# Minibinder design against the DjlA N-terminal domain-containing protein from Melioribacter

The target is a co-chaperone DjlA N-terminal domain-containing protein from Melioribacter, possibly a single domain of it.

Target sequence: MELSLIDRSNYLKGILILIGKDKKLSIKEKNMFKSLGKALGFGEEFCEEVMEDLLENEYLIEEPPRFEKKEIAKLFFKDGLKLALSDGDIHLYELNWLNLVAEKNELDKEWRLYTYNNFKEYYNGFDGNFEIEKILSHQT

Starting binder: MKEKYKELLKKYRKYPMRKELAKEVADLYFEYPLGDTTEEELKEAVKRLEEIIERGIKEYEEEQ

Modelled complex:
Amino acid sequence: MELSLIDRSNYLKGILILIGKDKKLSIKEKNMFKSLGKALGFGEEFCEEVMEDLLENEYLIEEPPRFEKKEIAKLFFKDGLKLALSDGDIHLYELNWLNLVAEKNELDKEWRLYTYNNFKEYYNGFDGNFEIEKILSHQT
Amino acid sequence: MKEKYKELLKKYRKYPMRKELAKEVADLYFEYPLGDTTEEELKEAVKRLEEIIERGIKEYEEEQ
């Protein structure tokens, strides 16, 4: 499955909004973000610019993205869960953003609950693998 | 009840045992997400969240 530039950009920005809740990114979060950006086909300089833009802008104008296919939105929700659970300190901001994106993409409540229950193993740990990479590895 | 639920979801993070509670709170949130939960369900969600917090406080104090 191919990802459009718009979907890739929305995916990257959507993850940044998730992890950037306090306008601060740890070194670990910055590295995870750059790794995701690389997997999505973005250069490191672009990823740094996007992170800098986040720090200078308020979250007031960011709308939850609608992806071209629900499959992409499902991967986003899964990657979002991995990241939100990874530090063992769960914020309402993170949960709410995941729900807003899921609602925008018409992912039902039962699927979200089922997926959450299957992803609880990432609690207080991130395995270094993004769900979106599963479809990107098949593009070549 | 929606505002009370929101307040408790933010409040639990102010306690020193918040990380011990986090999984239970997340479990509850995905059962009763803010956007898709009826008023009757919100009453149950608030009740369960209060119980989670109260239990967490009691256990924390017993370890002191």
């Amino acid at each position: 499955m191919e990802l459009s530039l718009i979907d890739r950009s929305n995916y990257l920005k959507g993850i940044l909004i998730l992890i950037g809740k306090d306008k601060k990114l740890s070194i670990k979060e910055k590295n995870m973000f750059k790794s995701l950006g690389k997997a999505l086909g973005f250069g490191e300089e672009f990823c740094e610019e996007v992170m800098e833009d986040l720090l200078e802008n308020e979250y007031l104008i960011e709308e939850p993205p609608r992806f071209e296919k629900k499959e992409i939105a499902k991967l986003f929700f899964k990657d979002g869960l991995k990241l939100a659970l990874s530090d063992g300190d769960i914020h309402l901001y993170e949960l709410n953003w995941l729900n807003l994106v899921a609602e925008k993409n018409e992912l039902d409540k039962e699927w979200r609950l089922y997926t959450y229950n299957n992803f609880k193993e990432y609690y207080n740990g991130f395995d270094g693998n993004f769900e979106i990479e599963k479809i990107l590895s098949h593009q070549t | 009840m929606k505002e009370k639920y929101k307040e408790l979801l933010k409040k639990y993070r102010k306690y020193p045992m918040r990380k011990e509670l986090a999984k239970e709170v997340a479990d509850l949130y995905f059962e009763y997400p803010l956007g898709d939960t009826t008023e009757e369900e919100l009453k149950e969600a608030v009740k369960r969240l209060e119980e989670i917090i109260e239990r967490g406080i009691k256990e924390y104090e017993e370890e002191q």

The starting design is a helical, 64-residue minibinder. Its first helix lies against the target's loop at D89, I90 and H91, and against L92. Its second helix sets F30 among the target's F77, L81, L95 and Y116, and the loop that follows passes the target's E103, K109 and R112.

Every structure and effect described here comes from computation, and none is measured. Each design changes the binder of the parent, the best design so far.

## The binder's loops and the start of helix 3

With R18Y, predicted affinity is lower. R18, in the binder's first loop, forms a salt bridge with the target's D89, which a neutral tyrosine cannot replace. The variant has no reliable modelled position, so this explanation is an inference.

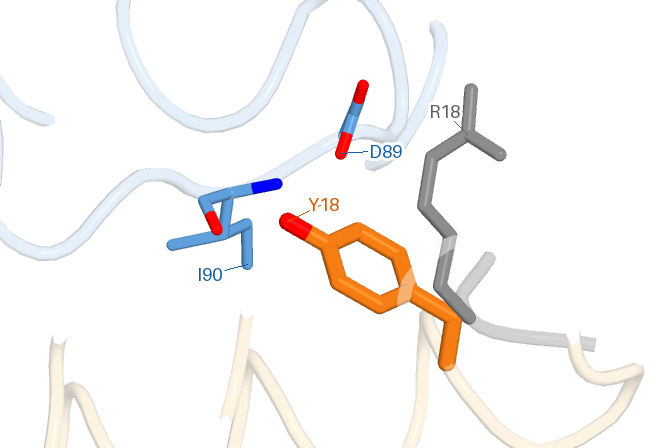
R18Y overlaid on the parent's pose near target D89 and I90, with the old side chain gray, the new one orange and target residues blue. Throughout, dashed lines are the polar contacts of just the one model drawn; the description keeps to bonds found in a majority of the models.

L34K is expected to reduce affinity. L34, in the second loop, only grazes the target's L92, and the variant's placement is uncertain, so contacts explain little.

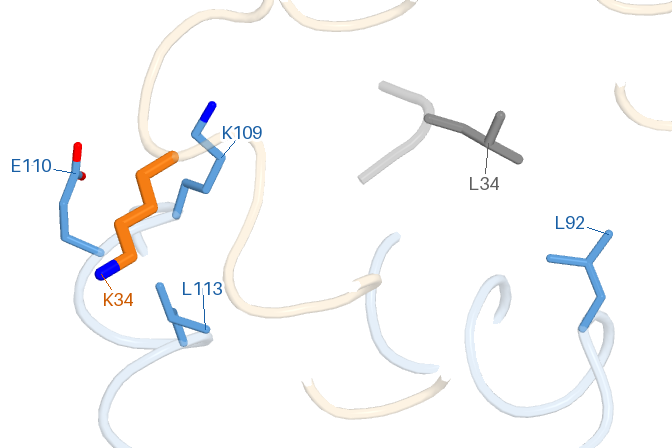
L34K overlaid on the parent's pose near target L92, K109, E110 and L113.

E41N also lowers predicted affinity. E41, on helix 3, makes only marginal contact with the target's K109. The new pose is unclear, but a negative charge near that lysine may help even at a distance.

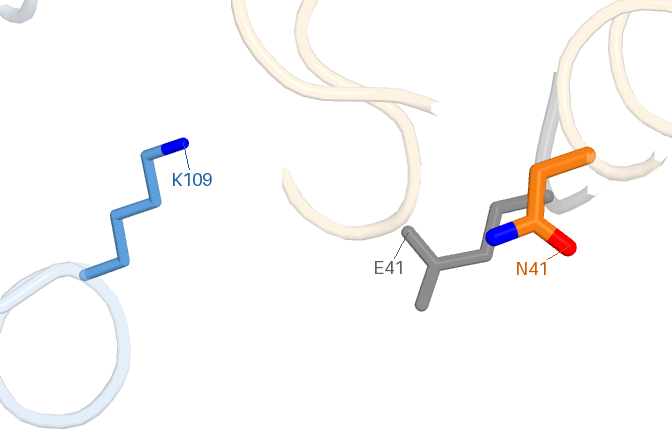
E41N beside target K109.

## Helix 2 and the loop that follows

A22W with Y29L leaves predicted affinity about the same. In the parent, A22 rests on the target's I90 and Y123, while Y29 lies on the target's L95 and hydrogen-bonds to N99. Tryptophan adds bulk and leucine removes a hydroxyl, but without a dependable pose it is unknown whether their effects cancel.

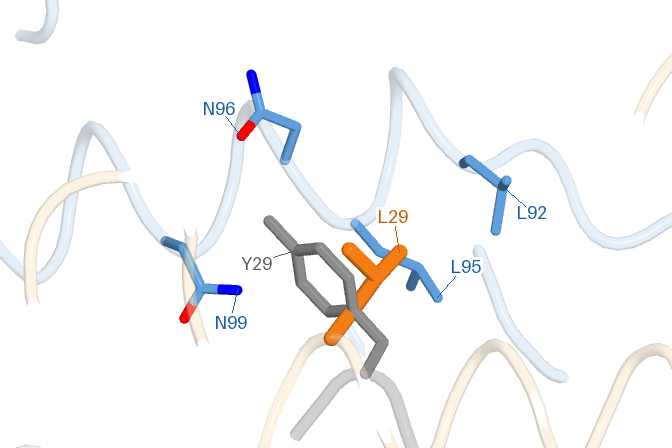
Y29L near target L92, L95, N96 and N99.

Predicted affinity falls with F30H and E41Q. Histidine is more polar than F30 and probably suits the target's hydrophobic F77, L81, L95 and Y116 less well, while glutamine removes the charge near the target's K109. The pose is uncertain, and either change could be responsible.

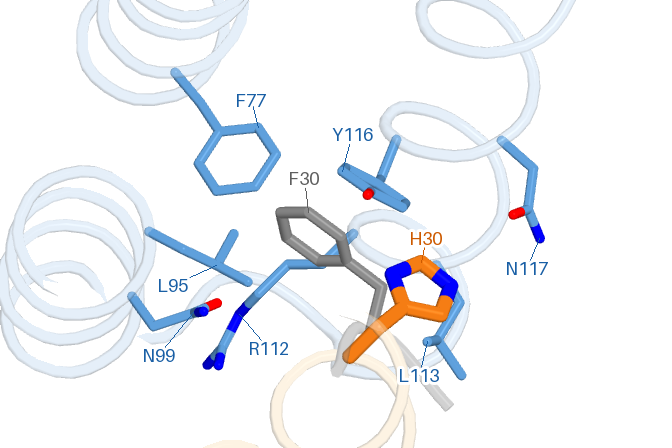
F30H among target F77, L95, L113 and Y116.

A22N, G35N and T37D together are expected to enhance affinity. N22 trades alanine's packing for a hydrogen bond to the target's D89. N35 lies against and hydrogen-bonds to the target's E103, which glycine scarcely reached. D37 forms a salt bridge with the target's K109, where threonine had no lasting contact.

These polar matches appear to outweigh losses on helix 1: K10 leaves the target's L92, Y12 loses its hydrogen bond to the target's I90 backbone, and R13 its salt bridge to the target's D89. All three changes carry forward in the new parent, with no separate credit for any one.

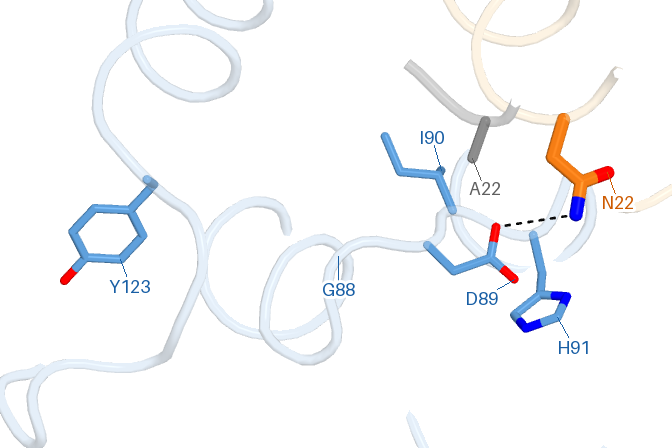
A22N beside target D89, I90, H91 and Y123.

For A26Q with D36N, predicted affinity is much lower. A26 sits against the target's Y116, where glutamine may not fit. D36 lies near the target's like-charged E103, but it also forms a salt bridge with the target's R112 and a backbone hydrogen bond to K109. Neutralizing it would remove the salt bridge along with the repulsion, though no reliable pose confirms this.

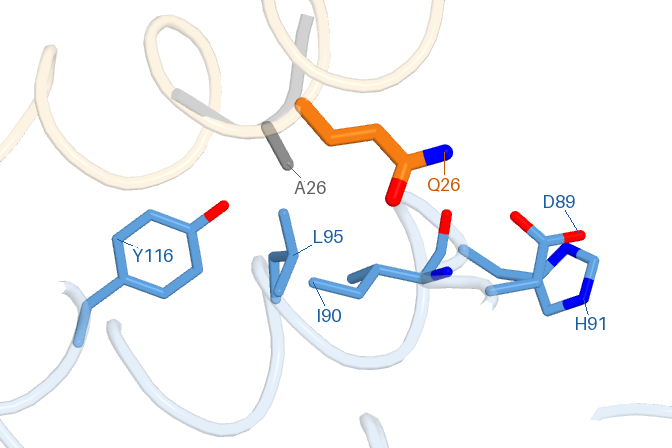
A26Q overlaid on the parent's pose near target I90, L95 and Y116.

## Helix 1 and the hydrophobic contacts

R13G, F30Q and D36Y are expected to reduce affinity. R13 now only brushes the target's H91 and L92, but glycine may loosen helix 1. Q30 puts a polar amide where phenylalanine filled a hydrophobic pocket, and Y36 cannot form the salt bridge with the target's R112. The variant is not placed with confidence, and the costs cannot be separated.

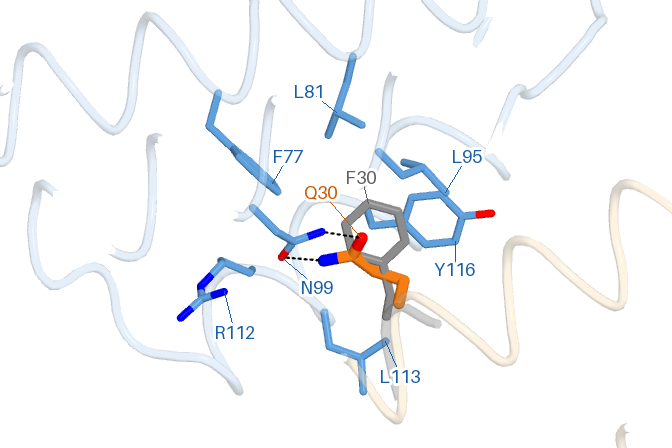
F30Q among target F77, L81, L95 and Y116.

L9E with E41M gives lower predicted affinity. L9 rests on the target's L92, a poor partner for a carboxylate, and in this parent E41 has a salt bridge with the target's K109 that methionine cannot make. Both are plausible costs, although the new pose is unresolved.

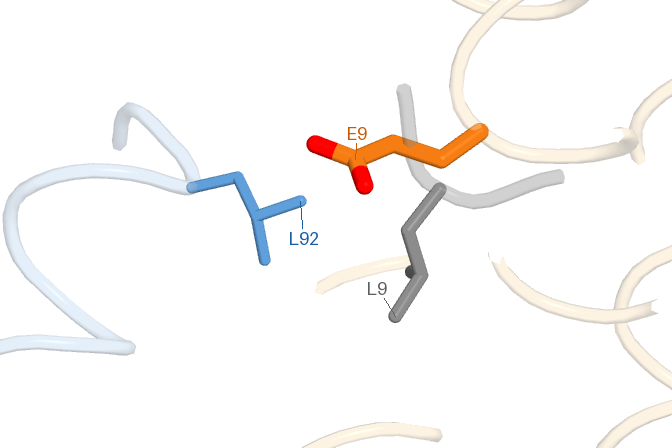
L9E overlaid on the parent's pose beside target L92.

A large drop in predicted affinity follows N22A, Y29M and D37V. These remove the groups that bond to the target's D89, N96 and K109, respectively, along with the ring lying across the target's L95 and N99. No clear pose emerges, but the polar pairings probably matter collectively.

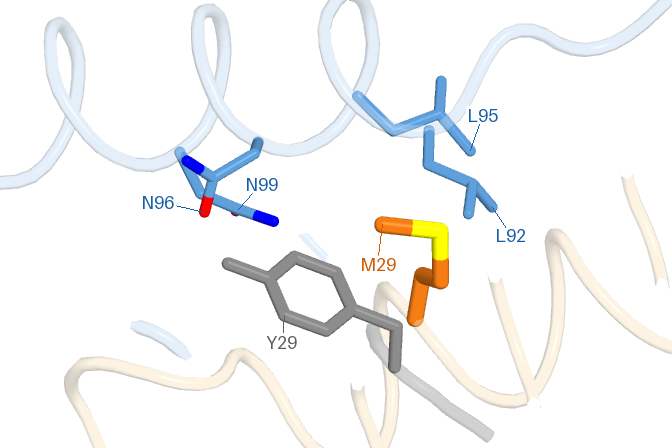
Y29M near target L92, L95, N96 and N99.

L9F with P33R is expected to reduce affinity sharply. Phenylalanine is bulkier than the leucine that meets the target's L92. P33 lies against the target's K109, so arginine could bring charge repulsion as well as a looser loop. With the placement uncertain, both explanations are tentative.

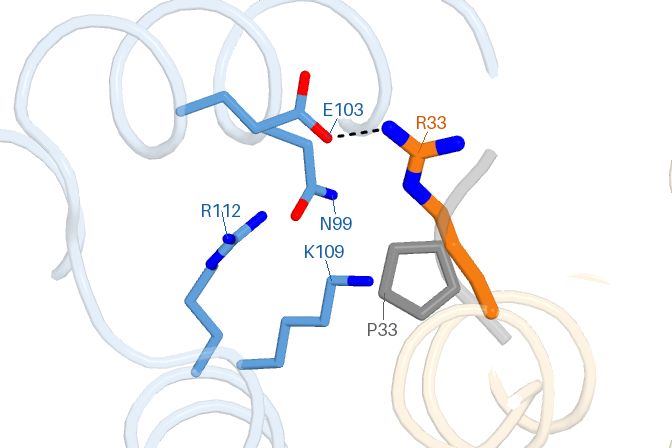
P33R near target N99, E103, K109 and R112.

## The contacts with target Y116, K120 and L92

Predicted affinity is higher with R18S and D27N. Position 18 has no stable target contact in this parent, and gains none as serine. N27 keeps aspartate's packing and hydrogen bond with the target's Y116, and replaces the salt bridge to the target's K120 with a hydrogen bond. The binder's A26 also gains contact with the target's L95.

A neutral amide may be easier to bury against tyrosine, though S18 could contribute indirectly. This design becomes the parent.

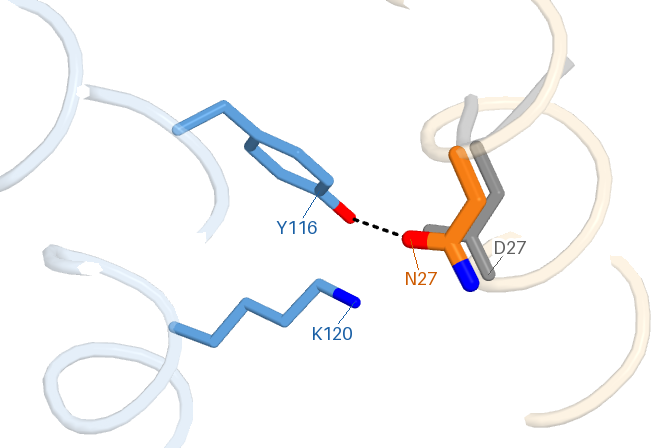
D27N beside target Y116 and K120.

N27D, Y29A and N35E lower predicted affinity. D27 restores the salt bridge to the target's K120. A29 still touches the target's L95 and makes a backbone hydrogen bond to N99, but loses tyrosine's reach to L92 and N96. E35 touches the target's L100 and replaces a hydrogen bond to E103 with an encounter between like charges.

The binder's Y12, V25 and F30 gain packing, while its N22, A26 and D37 lose contacts with the target's D89, L95 and K109. The extra packing apparently does not make up the difference.

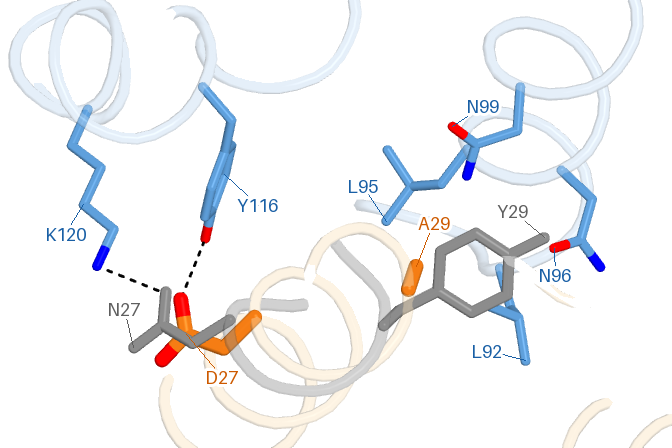
Y29A and N27D near target L92, L95, N96, N99, Y116 and K120.

R13A is expected to enhance affinity greatly. Both arginine and alanine lie against the target's L92, so the contacts do not explain the gain. With its early polar bonds gone, the long, charged arginine may be a burden beside a leucine, whereas alanine is compact and favors a helix. A13 carries forward in the new parent.

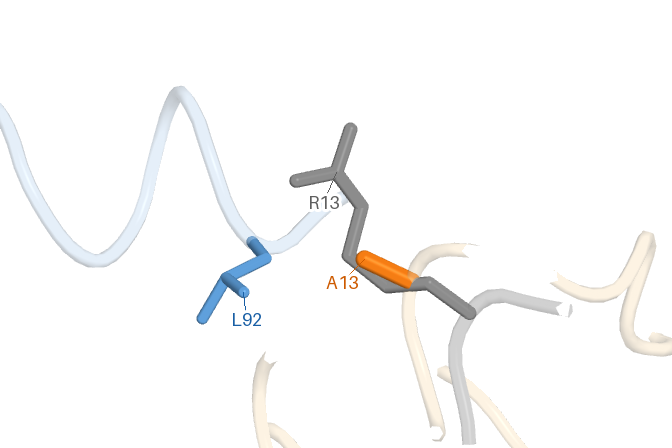
R13A beside target L92.

## Along helix 2 and its flanks

With A26G, L34R and E41R, predicted affinity is far lower. Glycine removes the methyl group resting on the target's L95 and Y116. L34 only skims the target's N96 and N99, so arginine's effect there is unclear, while R41 would turn attraction to the target's K109 into repulsion. The model gives no trustworthy pose to distinguish these effects.

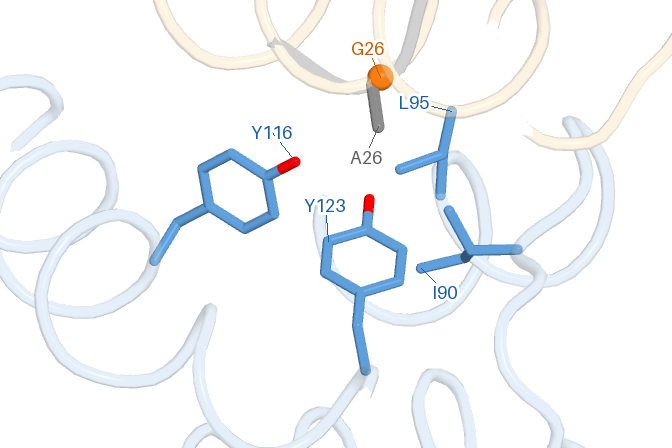
A26G overlaid on the parent's pose near target I90, L95, Y116 and Y123.

K19E with Y29I is expected to reduce affinity substantially. K19 hydrogen-bonds to the backbone of the target's D87 and lies on D89, an acidic setting likely to repel glutamate. Isoleucine lacks the hydroxyl and broad ring that Y29 offers the target's N96, L92, L95 and N99. The variant's own contacts are uncertain.

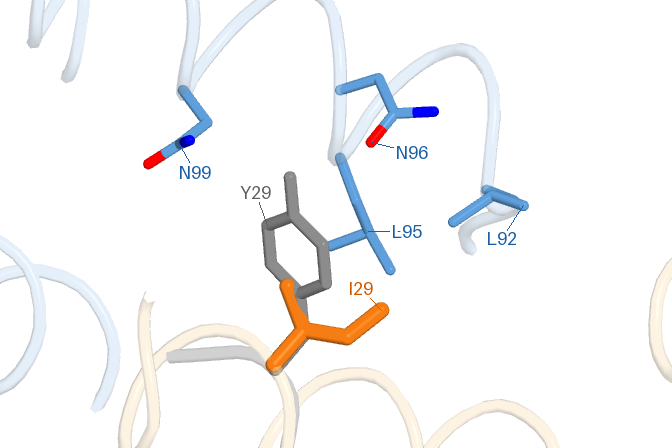
Y29I overlaid on the parent's pose near target L92, L95, N96 and N99.

N27G alone causes a steep fall in predicted affinity. Asparagine's hydrogen bonds to the target's Y116 and K120 disappear, and glycine hardly reaches the target's L113 or Y116. The binder's K23 gains a backbone hydrogen bond to the target's Y116 but leaves Y123, and the binder's A13 leaves the target's L92. The side chain at position 27 seems to help seat the whole binder, although glycine may also weaken the helix.

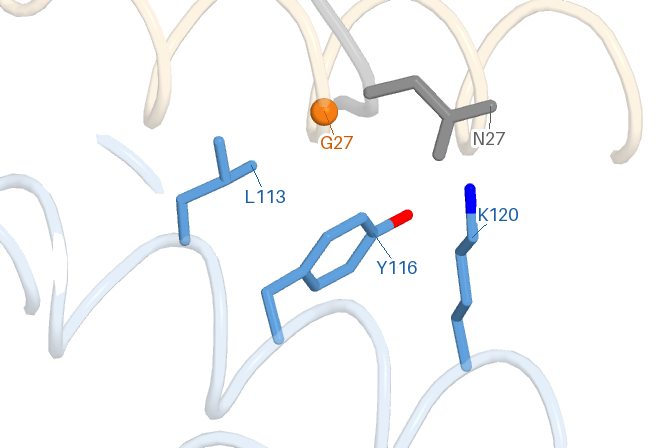
N27G near target L113, Y116 and K120.

Predicted affinity is much lower for A13M, K19E and D37E. Methionine brings a long side chain back beside the target's L92, and E19 again puts an acid by the target's D87 and D89. E37 keeps its charge but may be too long to pair well with the target's K109. No dependable pose shows which matters most.

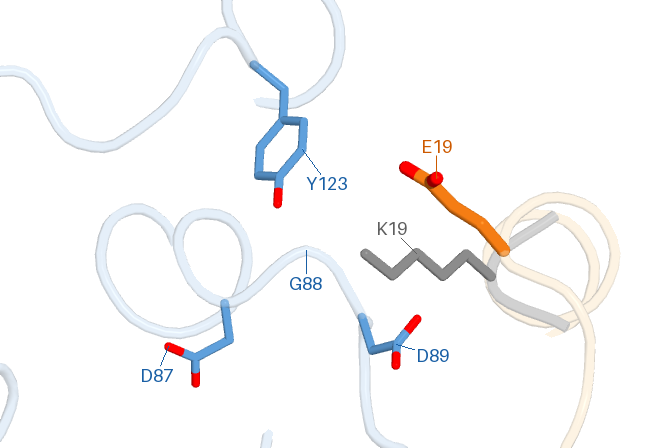
K19E near target D87, G88, D89 and Y123.

K19Y, K23I and N27M are expected to reduce affinity markedly. Tyrosine removes the positive charge beside the target's acidic loop, isoleucine shortens the side chain lying on the target's Y123, and methionine cannot reproduce asparagine's hydrogen bonds to the target's Y116 and K120. The pose is unresolved, but added hydrophobicity seems a poor substitute here.

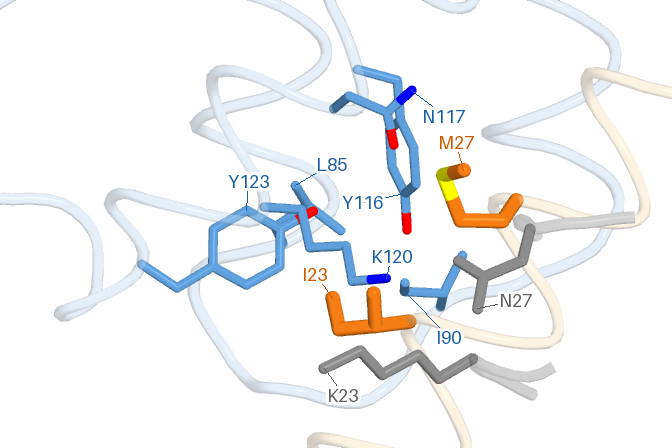
N27M and K23I near target I90, Y116, K120 and Y123.

## What the target asks of a binder

The best design overall carries R13A, R18S, A22N, D27N, G35N and T37D. Its predicted affinity is far higher than that of the start, and its interface is modelled with confidence.

Final binder: MKEKYKELLKKYAKYPMSKELNKEVANLYFEYPLNDDTEEELKEAVKRLEEIIERGIKEYEEEQ

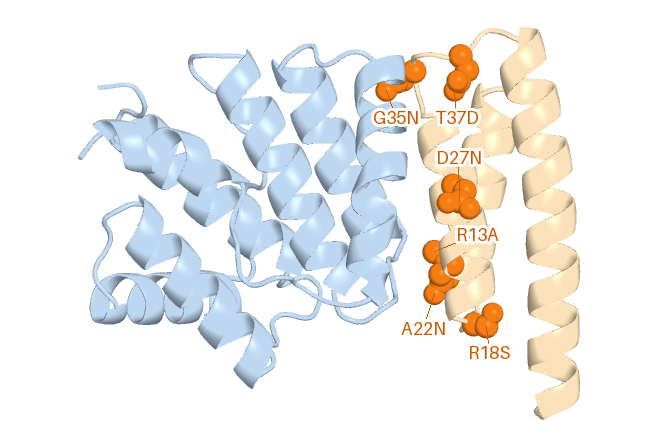
The final complex, with the target pale blue, the binder pale orange and the side chains that differ from the start as orange spheres.

The predictions favor a hydrophobic center on helix 2. The binder's F30 fills the pocket of target F77, L81, L95, L113 and Y116, flanked by a small A26 and by Y29, whose hydroxyl reaches the target's N96. On helix 1, the binder's L9 and A13 cover the target's L92.

Around that center, they favor matched polar groups. The binder's N27 meets the target's Y116 and K120, its K19 and N22 meet the target's acidic loop at D87 and D89, and its N35 meets the target's E103. The binder's acidic D36, D37 and E41 face the target's R112 and K109.

The clearest single-change evidence is for alanine over arginine at position 13, asparagine over glycine at 27, and glutamate over asparagine at 41. The other preferences rest on modelled contacts and combined changes. They argue against polar replacements for F30, acids at 19 or 35, positive charge at 33 or 41, and glycine in the contacting helices.